The target is a polysaccharide export protein of the BexD/CtrA/VexA family from Segatella, possibly a single domain of it.

Target sequence: MDMYKYSKDVPYFQNANQVVMRLSSHDYSIRIKPKDFLSITVQSIDPETSQPFNLNFSTNSTTGQQSPSESLQKYLVENDGTINFPVIGRLKVVGKTTDEVRDLISSQVNKYFTKRGRPVVTVKIQDFFVTVVGEVRSPKDIQITGDHIGLVEALAQAGDLTEYGRRDNILLIREGFDGAKVVHRFDLRDANVFNDPFYYLQQRDCIYVMPNDLKAKEGKIQEDVNYYTSMTRMPFSIANLIVSLYNK

The starting design, a 72-residue helical minibinder: QFPGSPEDEQLAVDIIRALITGDEEYAEALLEVFYENGGSDDDLEELLRELAEYFGIDPEEVIKEFRRYRRR

A model of the two together, with the target as the first chain:
């Protein structure tokens, strides 16, 4: 079969000239979910005044001076959407951006400082990643260093689809708060993918690029999925779901 | 086109995503953030309707789900 002559399944974004792009990706910032880890530091001109608002310190063995380290200031977002923050207590952070959490914490800690002595609060999501597997050239976990990642960027970082990847059947698999799995399908042949409500990915999303019918008939799905689980942080439950797509 | 600021638009997209996937606790948390930022029910309903139509989702189903969470 001559794939280039008859296949309208290979070119991306085939209707790009007909699609109106109204949603802005500018300033999109990922929002905090349960089970996220946050790095939060509070730093003031006088480190001793901010010390009660930090968890752990690294000590310079030469000077004895303590400083907060981002890797040591790890706060788990609990299932009720809160973190337990020193002095202030429990703070509701789920659904907020890191900037909104920074402002929340600043508003609470500034009460303990003079205007001139007010600290700088830094908030980051630790371990923000998505996983891309299936018919891509480099299946892997993708660590996200910015505020967001879109579907196309994630696929590009995984080396793009192989020639065997279904352009019309790229699956987003997401685990909800209650453990339920959501499966959403993208079609890269349609430029409306940029307007898809799921285009911008969330923490721990799994993107699975399904093989075409020829490759799927080779019967290696279980072996491939086992490989993906050995080399990524793809959850066992998602791996089982992917295998189940091929069972009757 | 869409009412509200770009930040409200993006938060409303996250709200719609949570509503249509049935992620109840996350949807509720996102709604609380919208109200904390000064948004009103009327502003949010208008925005959710516009976005639902844009995404090809039935606006009445989105609003039905939105109103269900407000009662809690």
């Amino acid at each position: 079969m001559d794939m280039y002559k008859y296949s309208k399944d290979v070119p991306y974004f085939q209707n790009a000239n007909q699609v109106v792009m109204r949603l802005s990706s500018h300033d999109y910032s990922i929002r905090i979910k349960p089970k996220d880890f946050l790095s939060i530091t509070v730093q003031s001109i006088d480190p001793e005044t901010s010390q009660p608002f930090n968890l752990n310190f690294s000590t310079n063995s030469t000077t004895g001076q303590q400083s907060p380290s981002e890797s040591l200031q790890k706060y788990l977002v609990e299932n009720d959407g809160t973190i337990n923050f020193p002095v202030i207590g429990r703070l509701k952070v789920v659904g907020k951006t890191t900037d909104e959490v920074r402002d929340l914490i600043s508003s609470q800690v500034n009460k303990y400082f003079t205007k001139r002595g007010r600290p700088v609060v830094t908030v980051k999501i630790q371990d923000f990643f998505v996983t891309v597997v299936g018919e891509v050239r480099s299946p892997k976990d993708i660590q996200i260093t910015g505020d967001h990642i879109g579907l196309v960027e994630a696929l590009a970082q995984a080396g793009d689809l192989t020639e065997y990847g279904r352009r019309d059947n790229i699956l987003l698999i997401r685990e909800g708060f209650d453990g339920a799995k959501v499966v959403h399908r993208f079609d890269l042949r349609d430029a409306n993918v940029f307007n898809d409500p799921f285009y911008y990915l969330q923490q721990r999303d799994c993107i699975y690029v399904m093989p075409n019918d020829l490759k799927a008939k080779e019967g290696k799905i279980q072996e491939d999925v086992n490989y993906y689980t050995s080399m990524t942080r793809m959850p066992f439950s998602i791996a089982n779901l992917i295998v189940s797509l091929y069972n009757k | 086109q869409f009412p509200g600021s770009p930040e409200d638009e993006q938060l409303a997209v996250d709200i719609i995503r949570a509503l249509i996937t049935g992620d109840e606790e996350y949807a509720e948390a996102l709604l609380e953030v919208f109200y904390e930022n000064g948004g009103s029910d009327d502003d949010l309903e208008e925005l959710l309707r516009e976005l639902a139509e844009y995404f090809g989702i039935d606006p009445e189903e989105v609003i039905k789900e939105f109103r269900r969470y407000r009662r809690r």

The site is largely loops, including the target's stretch from Val20 to Lys33 and patches around Gly95, Phe177 and Pro197. All structures and outcomes here are computer predictions, not measurements, and real binding may differ. Each step makes one or more replacements in the baseline, the best design so far.

Q: The starting design has no reliable placement, so its Arg17, in helix 1, has no known partner. Does Arg17→Pro make it less sticky toward the target?

A: No, it is predicted to become far stickier, and this becomes the baseline. Pro17 rests against the target's Pro197 and Phe198. Proline usually strains a helix, but its compact nonpolar ring probably suits this greasy patch better than a long, charged arginine.

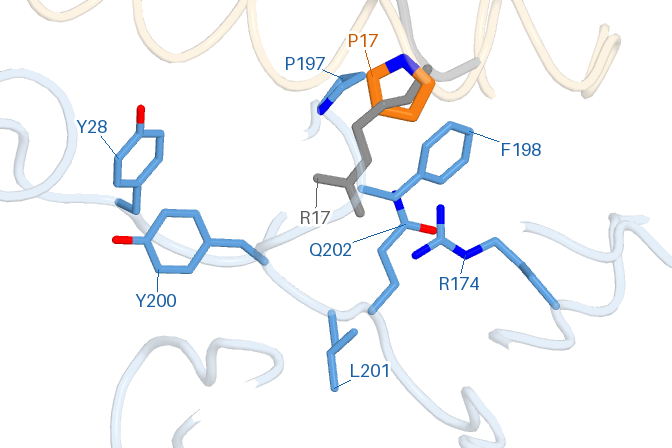
Arg17→Pro near the target's Pro197 and Phe198, with the old side chain gray, the new one orange and target residues blue. Dashes in these pictures mark polar contacts in a single prediction; the description keeps to bonds found in a majority of the models.

Q: In helix 1, Glu9 grazes the target's Arg22, Leu11 lies against its Arg31, and Thr21 meets its Val182 and Phe198. Where does Glu9→Asp/Leu11→Met/Thr21→Ala belong: stronger binder, weaker binder or no change?

A: Weaker binder, by prediction, so the baseline stays. The variant cannot be placed reliably. Alanine may offer too little surface to Val182 and Phe198, but the other replacements could equally be responsible.

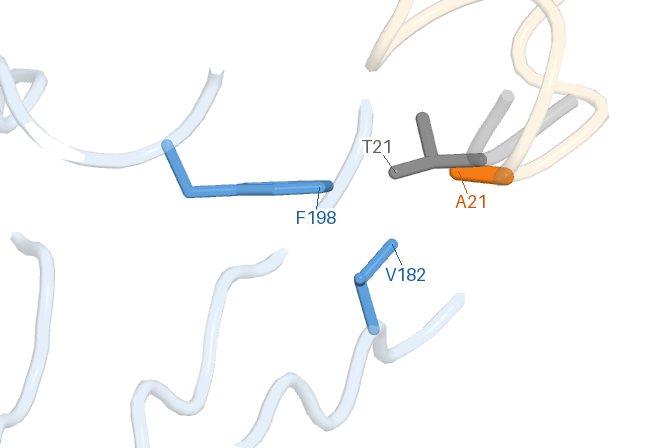
Thr21→Ala with the target's Val182 and Phe198.

Q: Ile16 in helix 1 brushes the target's Pro197, Val33 in helix 2 sits on its Gly95, and Phe55 in helix 3 nestles among its Leu23, Asn195, Asp196 and Pro197. What does Ile16→Leu/Val33→Phe/Phe55→His do to binding?

A: It greatly weakens predicted binding and is dropped. No dependable pose emerges. Histidine may be too polar for Phe55's niche, or phenylalanine too bulky against Gly95.

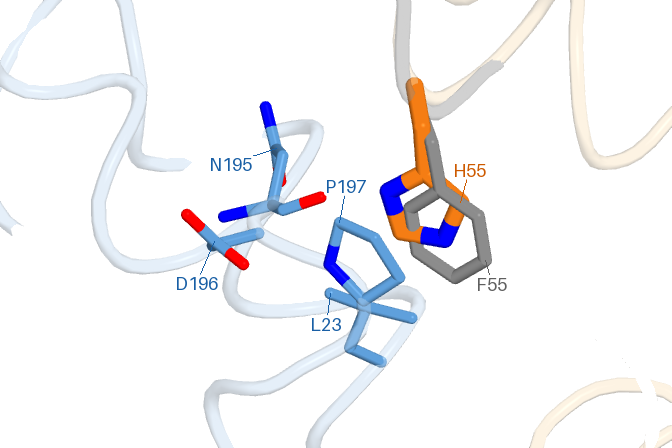
Phe55→His, with the variant laid onto the earlier design's pose, beside the target's Leu23 and Asn195 to Pro197.

Q: Gln10 in helix 1 touches the target's Tyr28 and hydrogen-bonds to its Ser29 backbone, while Leu30 in helix 2 contacts its Arg31 and Gly95. Is Gln10→Arg/Leu30→Gln bad news for binding?

A: Yes, predicted binding suffers badly, and the baseline stands. The binder's position becomes uncertain. Arginine could be repelled by the target's Arg31, and glutamine gives up leucine's nonpolar surface; either might explain it.

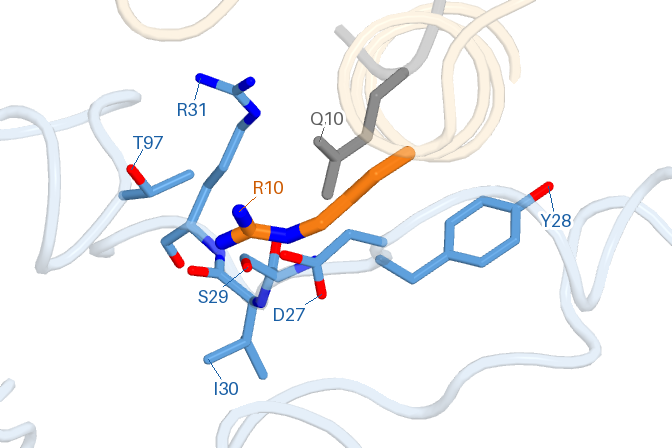
Gln10→Arg, with the variant laid onto the earlier design's pose, near the target's Tyr28, Ser29 and Arg31.

Q: Asp14 in helix 1 forms a salt bridge with the target's Arg31, and Glu24 in helix 2 has no lasting partner. How should Asp14→Gln/Glu24→Asp rank against the baseline?

A: Far above it in predicted binding, so both replacements carry forward. Gln14 lies along the target's Tyr28 and Arg31 and hydrogen-bonds to its Ser29 backbone, while the binder's Gln10 gains contact with the target's Asp27. The longer, neutral amide plausibly fits better than the salt bridge did. Asp24 makes no steady contact, though an indirect contribution remains possible.

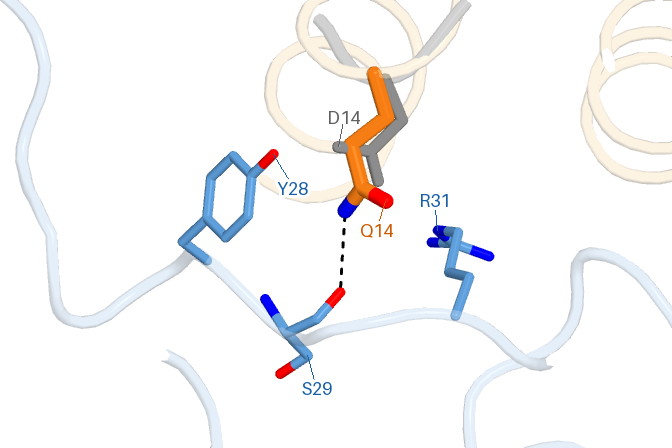
Asp14→Gln with the target's Tyr28, Ser29 and Arg31.

Q: The binder's Glu9 now touches the target's Leu23, Thr21 meets Val182 and Phe198, and Glu25 in helix 2 lies on Phe177. Does Glu9→Ile/Thr21→Met/Glu25→Gly make it less sticky?

A: No, it is modelled as stickier and becomes the baseline. The binder's Met21 reaches the target's Arg174, Ala180, Lys181 and Val182. Gly25's backbone hydrogen-bonds to the target's Asp178, and Ile9 skims its Leu23 and Asp27. The binder's Glu50 gains a salt bridge to Arg22, while Pro17 leaves Pro197. Methionine's flexible reach across the target's strands may help, as may shedding acids beside nonpolar residues.

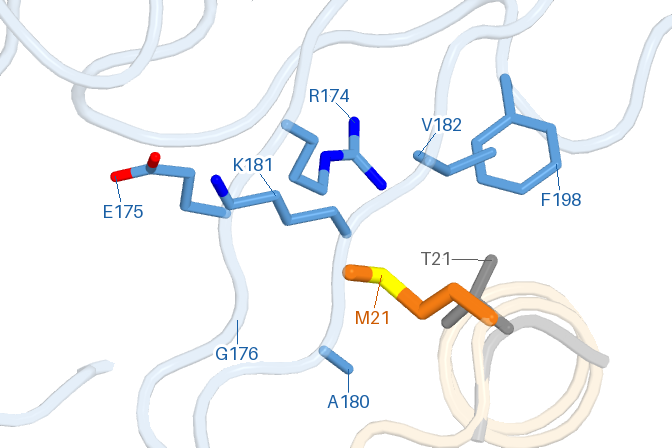
Thr21→Met with the target's Arg174, Ala180, Lys181, Val182 and Phe198.

Q: Val13 in helix 1 sits against the target's Leu23 and Tyr28. Is Val13→Leu a stronger binder, a weaker binder or no change?

A: Essentially no change is predicted, and valine stays. Leucine keeps both partners and adds the target's Asp27, while Gln14 gains a hydrogen bond to its Gln202. However, the binder's Glu50 and Leu51 lose the target's Arg22 and Leu23, respectively. Gains and losses seem to cancel.

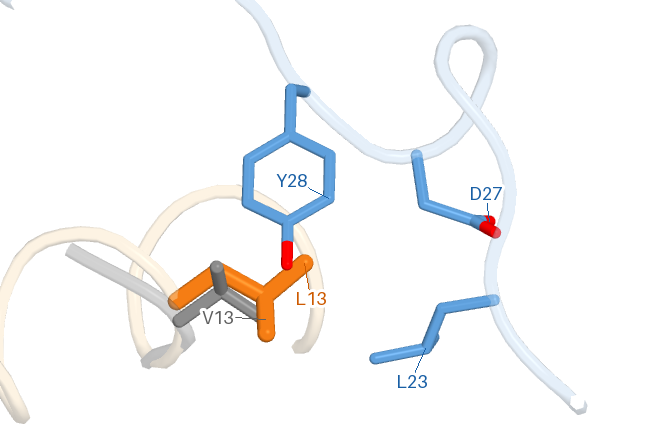
Val13→Leu with the target's Leu23, Asp27 and Tyr28.

Q: Val33 rests on the target's Gly95. Tyr54 in helix 3 lies along the target's Met21, Arg22, Leu23 and Asn195, hydrogen-bonding to Asn195 and the Arg22 and Leu23 backbone. What does Val33→Asp/Tyr54→Lys do to binding?

A: It sharply weakens predicted binding and is discarded. Asp33 forms a salt bridge with the target's Lys96, but Lys54 touches only Arg22, and the binder's Phe2 loses Arg22 and Leu23. A new charge pair probably cannot repay the loss of tyrosine's ring and hydrogen bonds, although Asp33 may itself do harm.

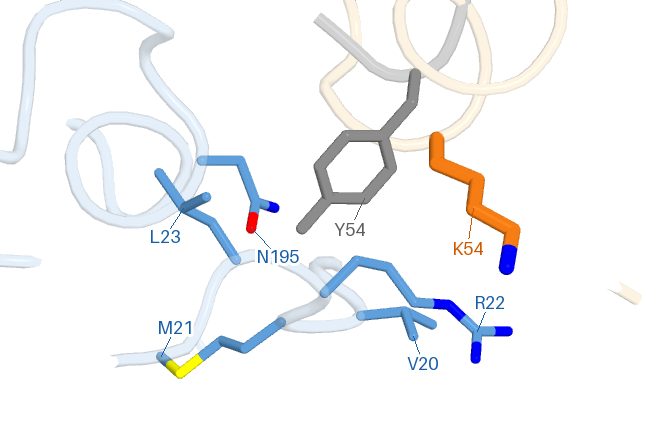
Tyr54→Lys with the target's Val20 to Leu23 and Asn195.

Q: Leu11 leans on the target's Arg31, and Glu32 in helix 2 forms a salt bridge with its Lys92. Is Leu11→Phe/Glu32→His bad news for binding?

A: Yes, predicted binding falls steeply, so neither is kept. The variant has no trustworthy placement. Histidine lacks the negative charge that paired with Lys92, and phenylalanine may crowd Arg31.

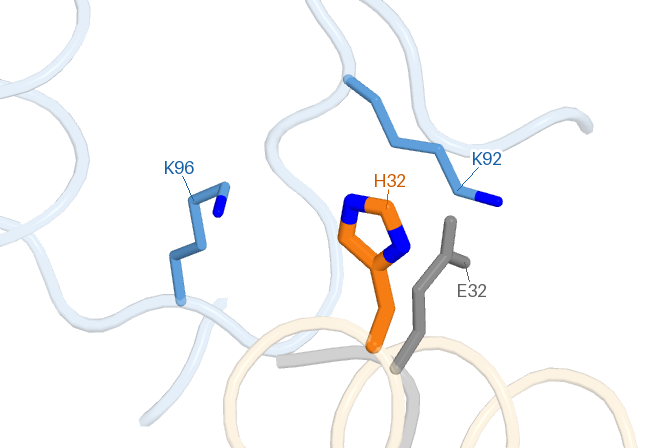
Glu32→His, with the variant laid onto the earlier design's pose, near the target's Lys92 and Lys96.

Q: Gln10 touches the target's Asp27, Tyr28 and Ser29, hydrogen-bonding to Arg31 and the Ser29 backbone. How should Gln10→Asn rank against the baseline?

A: About level in predicted binding, so glutamine stays. Asparagine keeps those hydrogen bonds and adds another to the target's Asp27 backbone, but loses Tyr28. The shorter amide apparently does much the same job.

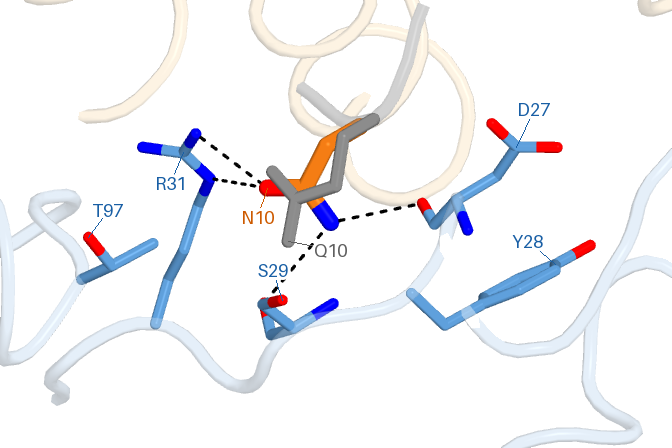
Gln10→Asn with the target's Asp27, Tyr28, Ser29 and Arg31.

Q: Glu7 in helix 1 just reaches the target's Arg31, Gln10 lines its Asp27 to Ser29, and Phe55 sits between its Leu23 and Asn195 to Pro197. Does Glu7→Ser/Gln10→Asn/Phe55→Leu make the binder less sticky?

A: Yes, it is predicted to be less sticky, and the baseline holds. Ser7 hydrogen-bonds to the target's Glu100, and Asn10 to its Arg31 and Asp27 backbone. But Leu55 retains only Asn195, and the binder's Tyr54 loses its hydrogen bond to that residue. Since Asn10 alone is neutral, the smaller side chain at 55 is a natural suspect.

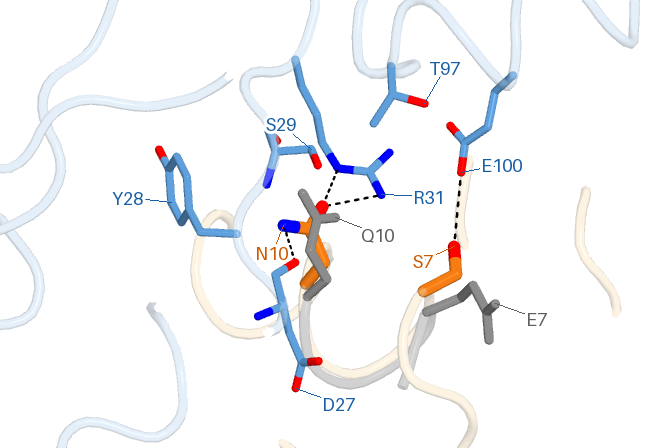
Gln10→Asn and Glu7→Ser with the target's Asp27 to Ser29, Arg31 and Glu100.

Q: Phe55's ring spans the target's Leu23, Asn195, Asp196 and Pro197. Is Phe55→Leu on its own a stronger binder, a weaker binder or no change?

A: A weaker binder in the prediction, and it is set aside. Leucine again reaches only Asn195, and the binder's Val13 and Leu51 both lose the target's Leu23. This replacement alone is enough to hurt, suggesting that the niche needs a broad ring and not merely a nonpolar group.

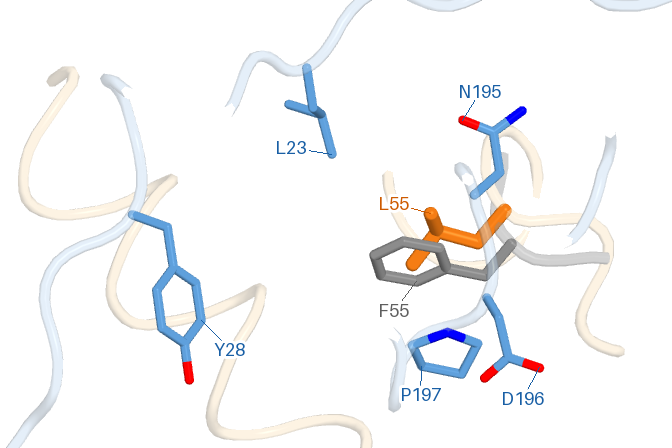
Phe55→Leu with the target's Leu23, Tyr28 and Asn195 to Pro197.

Q: Phe2, in the binder's opening loop, touches the target's Arg22 and Leu23. Leu30 meets Gly95, Glu32 pairs with Lys92, and Tyr54 hydrogen-bonds to Arg22, Leu23 and Asn195. What does Phe2→Tyr/Leu30→Pro/Glu32→Gly/Tyr54→Ile do to binding?

A: It severely weakens predicted binding and is not kept. The binder shifts: Tyr2 hydrogen-bonds to the target's Asn192, Ile54 only grazes that residue, and Pro30 and Gly32 have no steady partners. Proline and glycine may destabilize helix 2, and isoleucine cannot reproduce tyrosine's hydrogen bonds, but the blame cannot be divided.

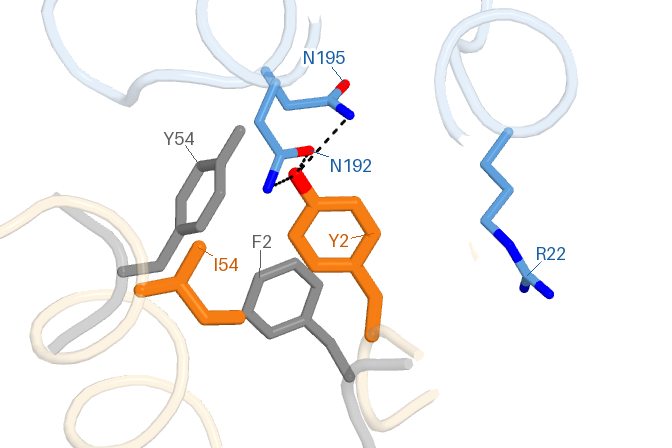
Tyr54→Ile and Phe2→Tyr, with the old binder laid onto the new pose, near the target's Arg22, Asn192 and Asn195.

Q: Glu50 in helix 3 forms a salt bridge with the target's Arg22. Is Glu50→Asp bad news for binding?

A: No, the prediction is about neutral, and glutamate stays. The shorter aspartate makes no steady contact, so this bridge probably contributes little, as is common for charge pairs open to water.

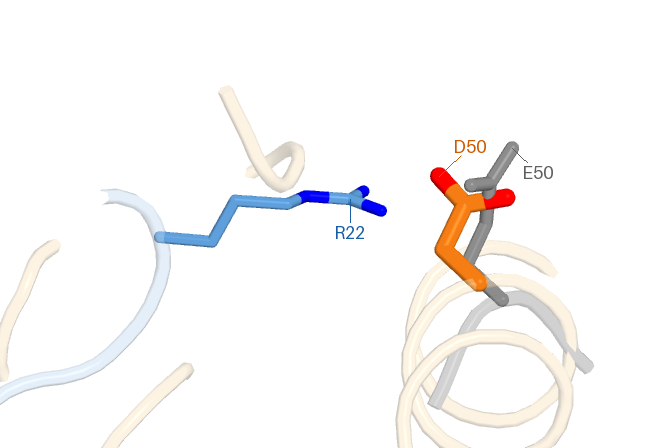
Glu50→Asp with the target's Arg22.

Q: Glu7 brushes the target's Arg31, Gln10 hydrogen-bonds to its Ser29 and Arg31, and Phe55 occupies the niche by its Pro197. Ala27 in helix 2 has no regular partner. How should Glu7→Ser/Gln10→Asn/Ala27→Val/Phe55→Tyr rank against the baseline?

A: Above it in predicted binding, and all are adopted. Tyr55 keeps phenylalanine's contacts and adds a hydrogen bond to the target's Tyr28. Ser7 hydrogen-bonds to its Glu100, Asn10 touches only its Asp27, and Val27 has no steady contact. Ser7 and Asn10 also appear in a weaker variant with Leu55, so keeping the ring and adding a hydroxyl is an appealing explanation, though Tyr55 is never tested alone.

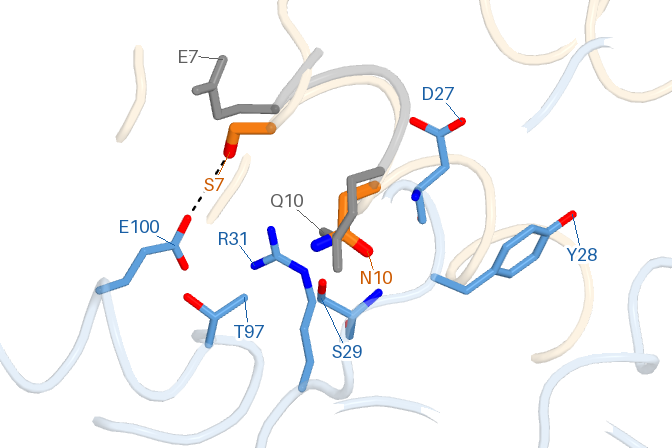
Gln10→Asn and Glu7→Ser with the target's Asp27, Tyr28, Ser29, Arg31 and Glu100.

That design is the overall best, with a confidently modelled interface and far stronger predicted binding than the start: QFPGSPSDINLAVQIIPALIMGDDGYVEALLEVFYENGGSDDDLEELLRELAEYYGIDPEEVIKEFRRYRRR

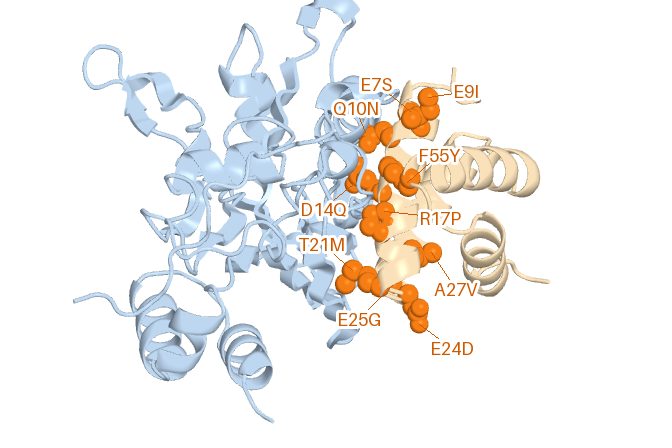
The whole final complex, with the target pale blue, the binder pale orange and side chains that differ from the start as orange spheres.

The predictions favor nonpolar side chains along the binder's helix 1: valine or leucine at 13 against the target's Leu23 and Tyr28, Pro17 and Ile20 by its Phe198, and methionine at 21 across its strands. Neutral amides at 10 and 14 suit the target's Asp27 to Arg31 stretch. In helix 3, they favor tyrosine at 54 for backbone hydrogen bonds and phenylalanine or tyrosine at 55 between the target's Leu23 and Pro197. In helix 2, Tyr26, Leu30 and Val33 cover the area around the target's Val94 and Gly95, while Glu32 and Glu36 pair with its Lys92 and Lys96.

The clearest things to avoid are arginine at binder position 17 and leucine at 55. Replacing Leu11, Leu30, Glu32, Val33 or Tyr54 also looks risky, though each is changed only alongside others. Overall, the predictions favor close nonpolar fit and well-placed hydrogen bonds over additional salt bridges.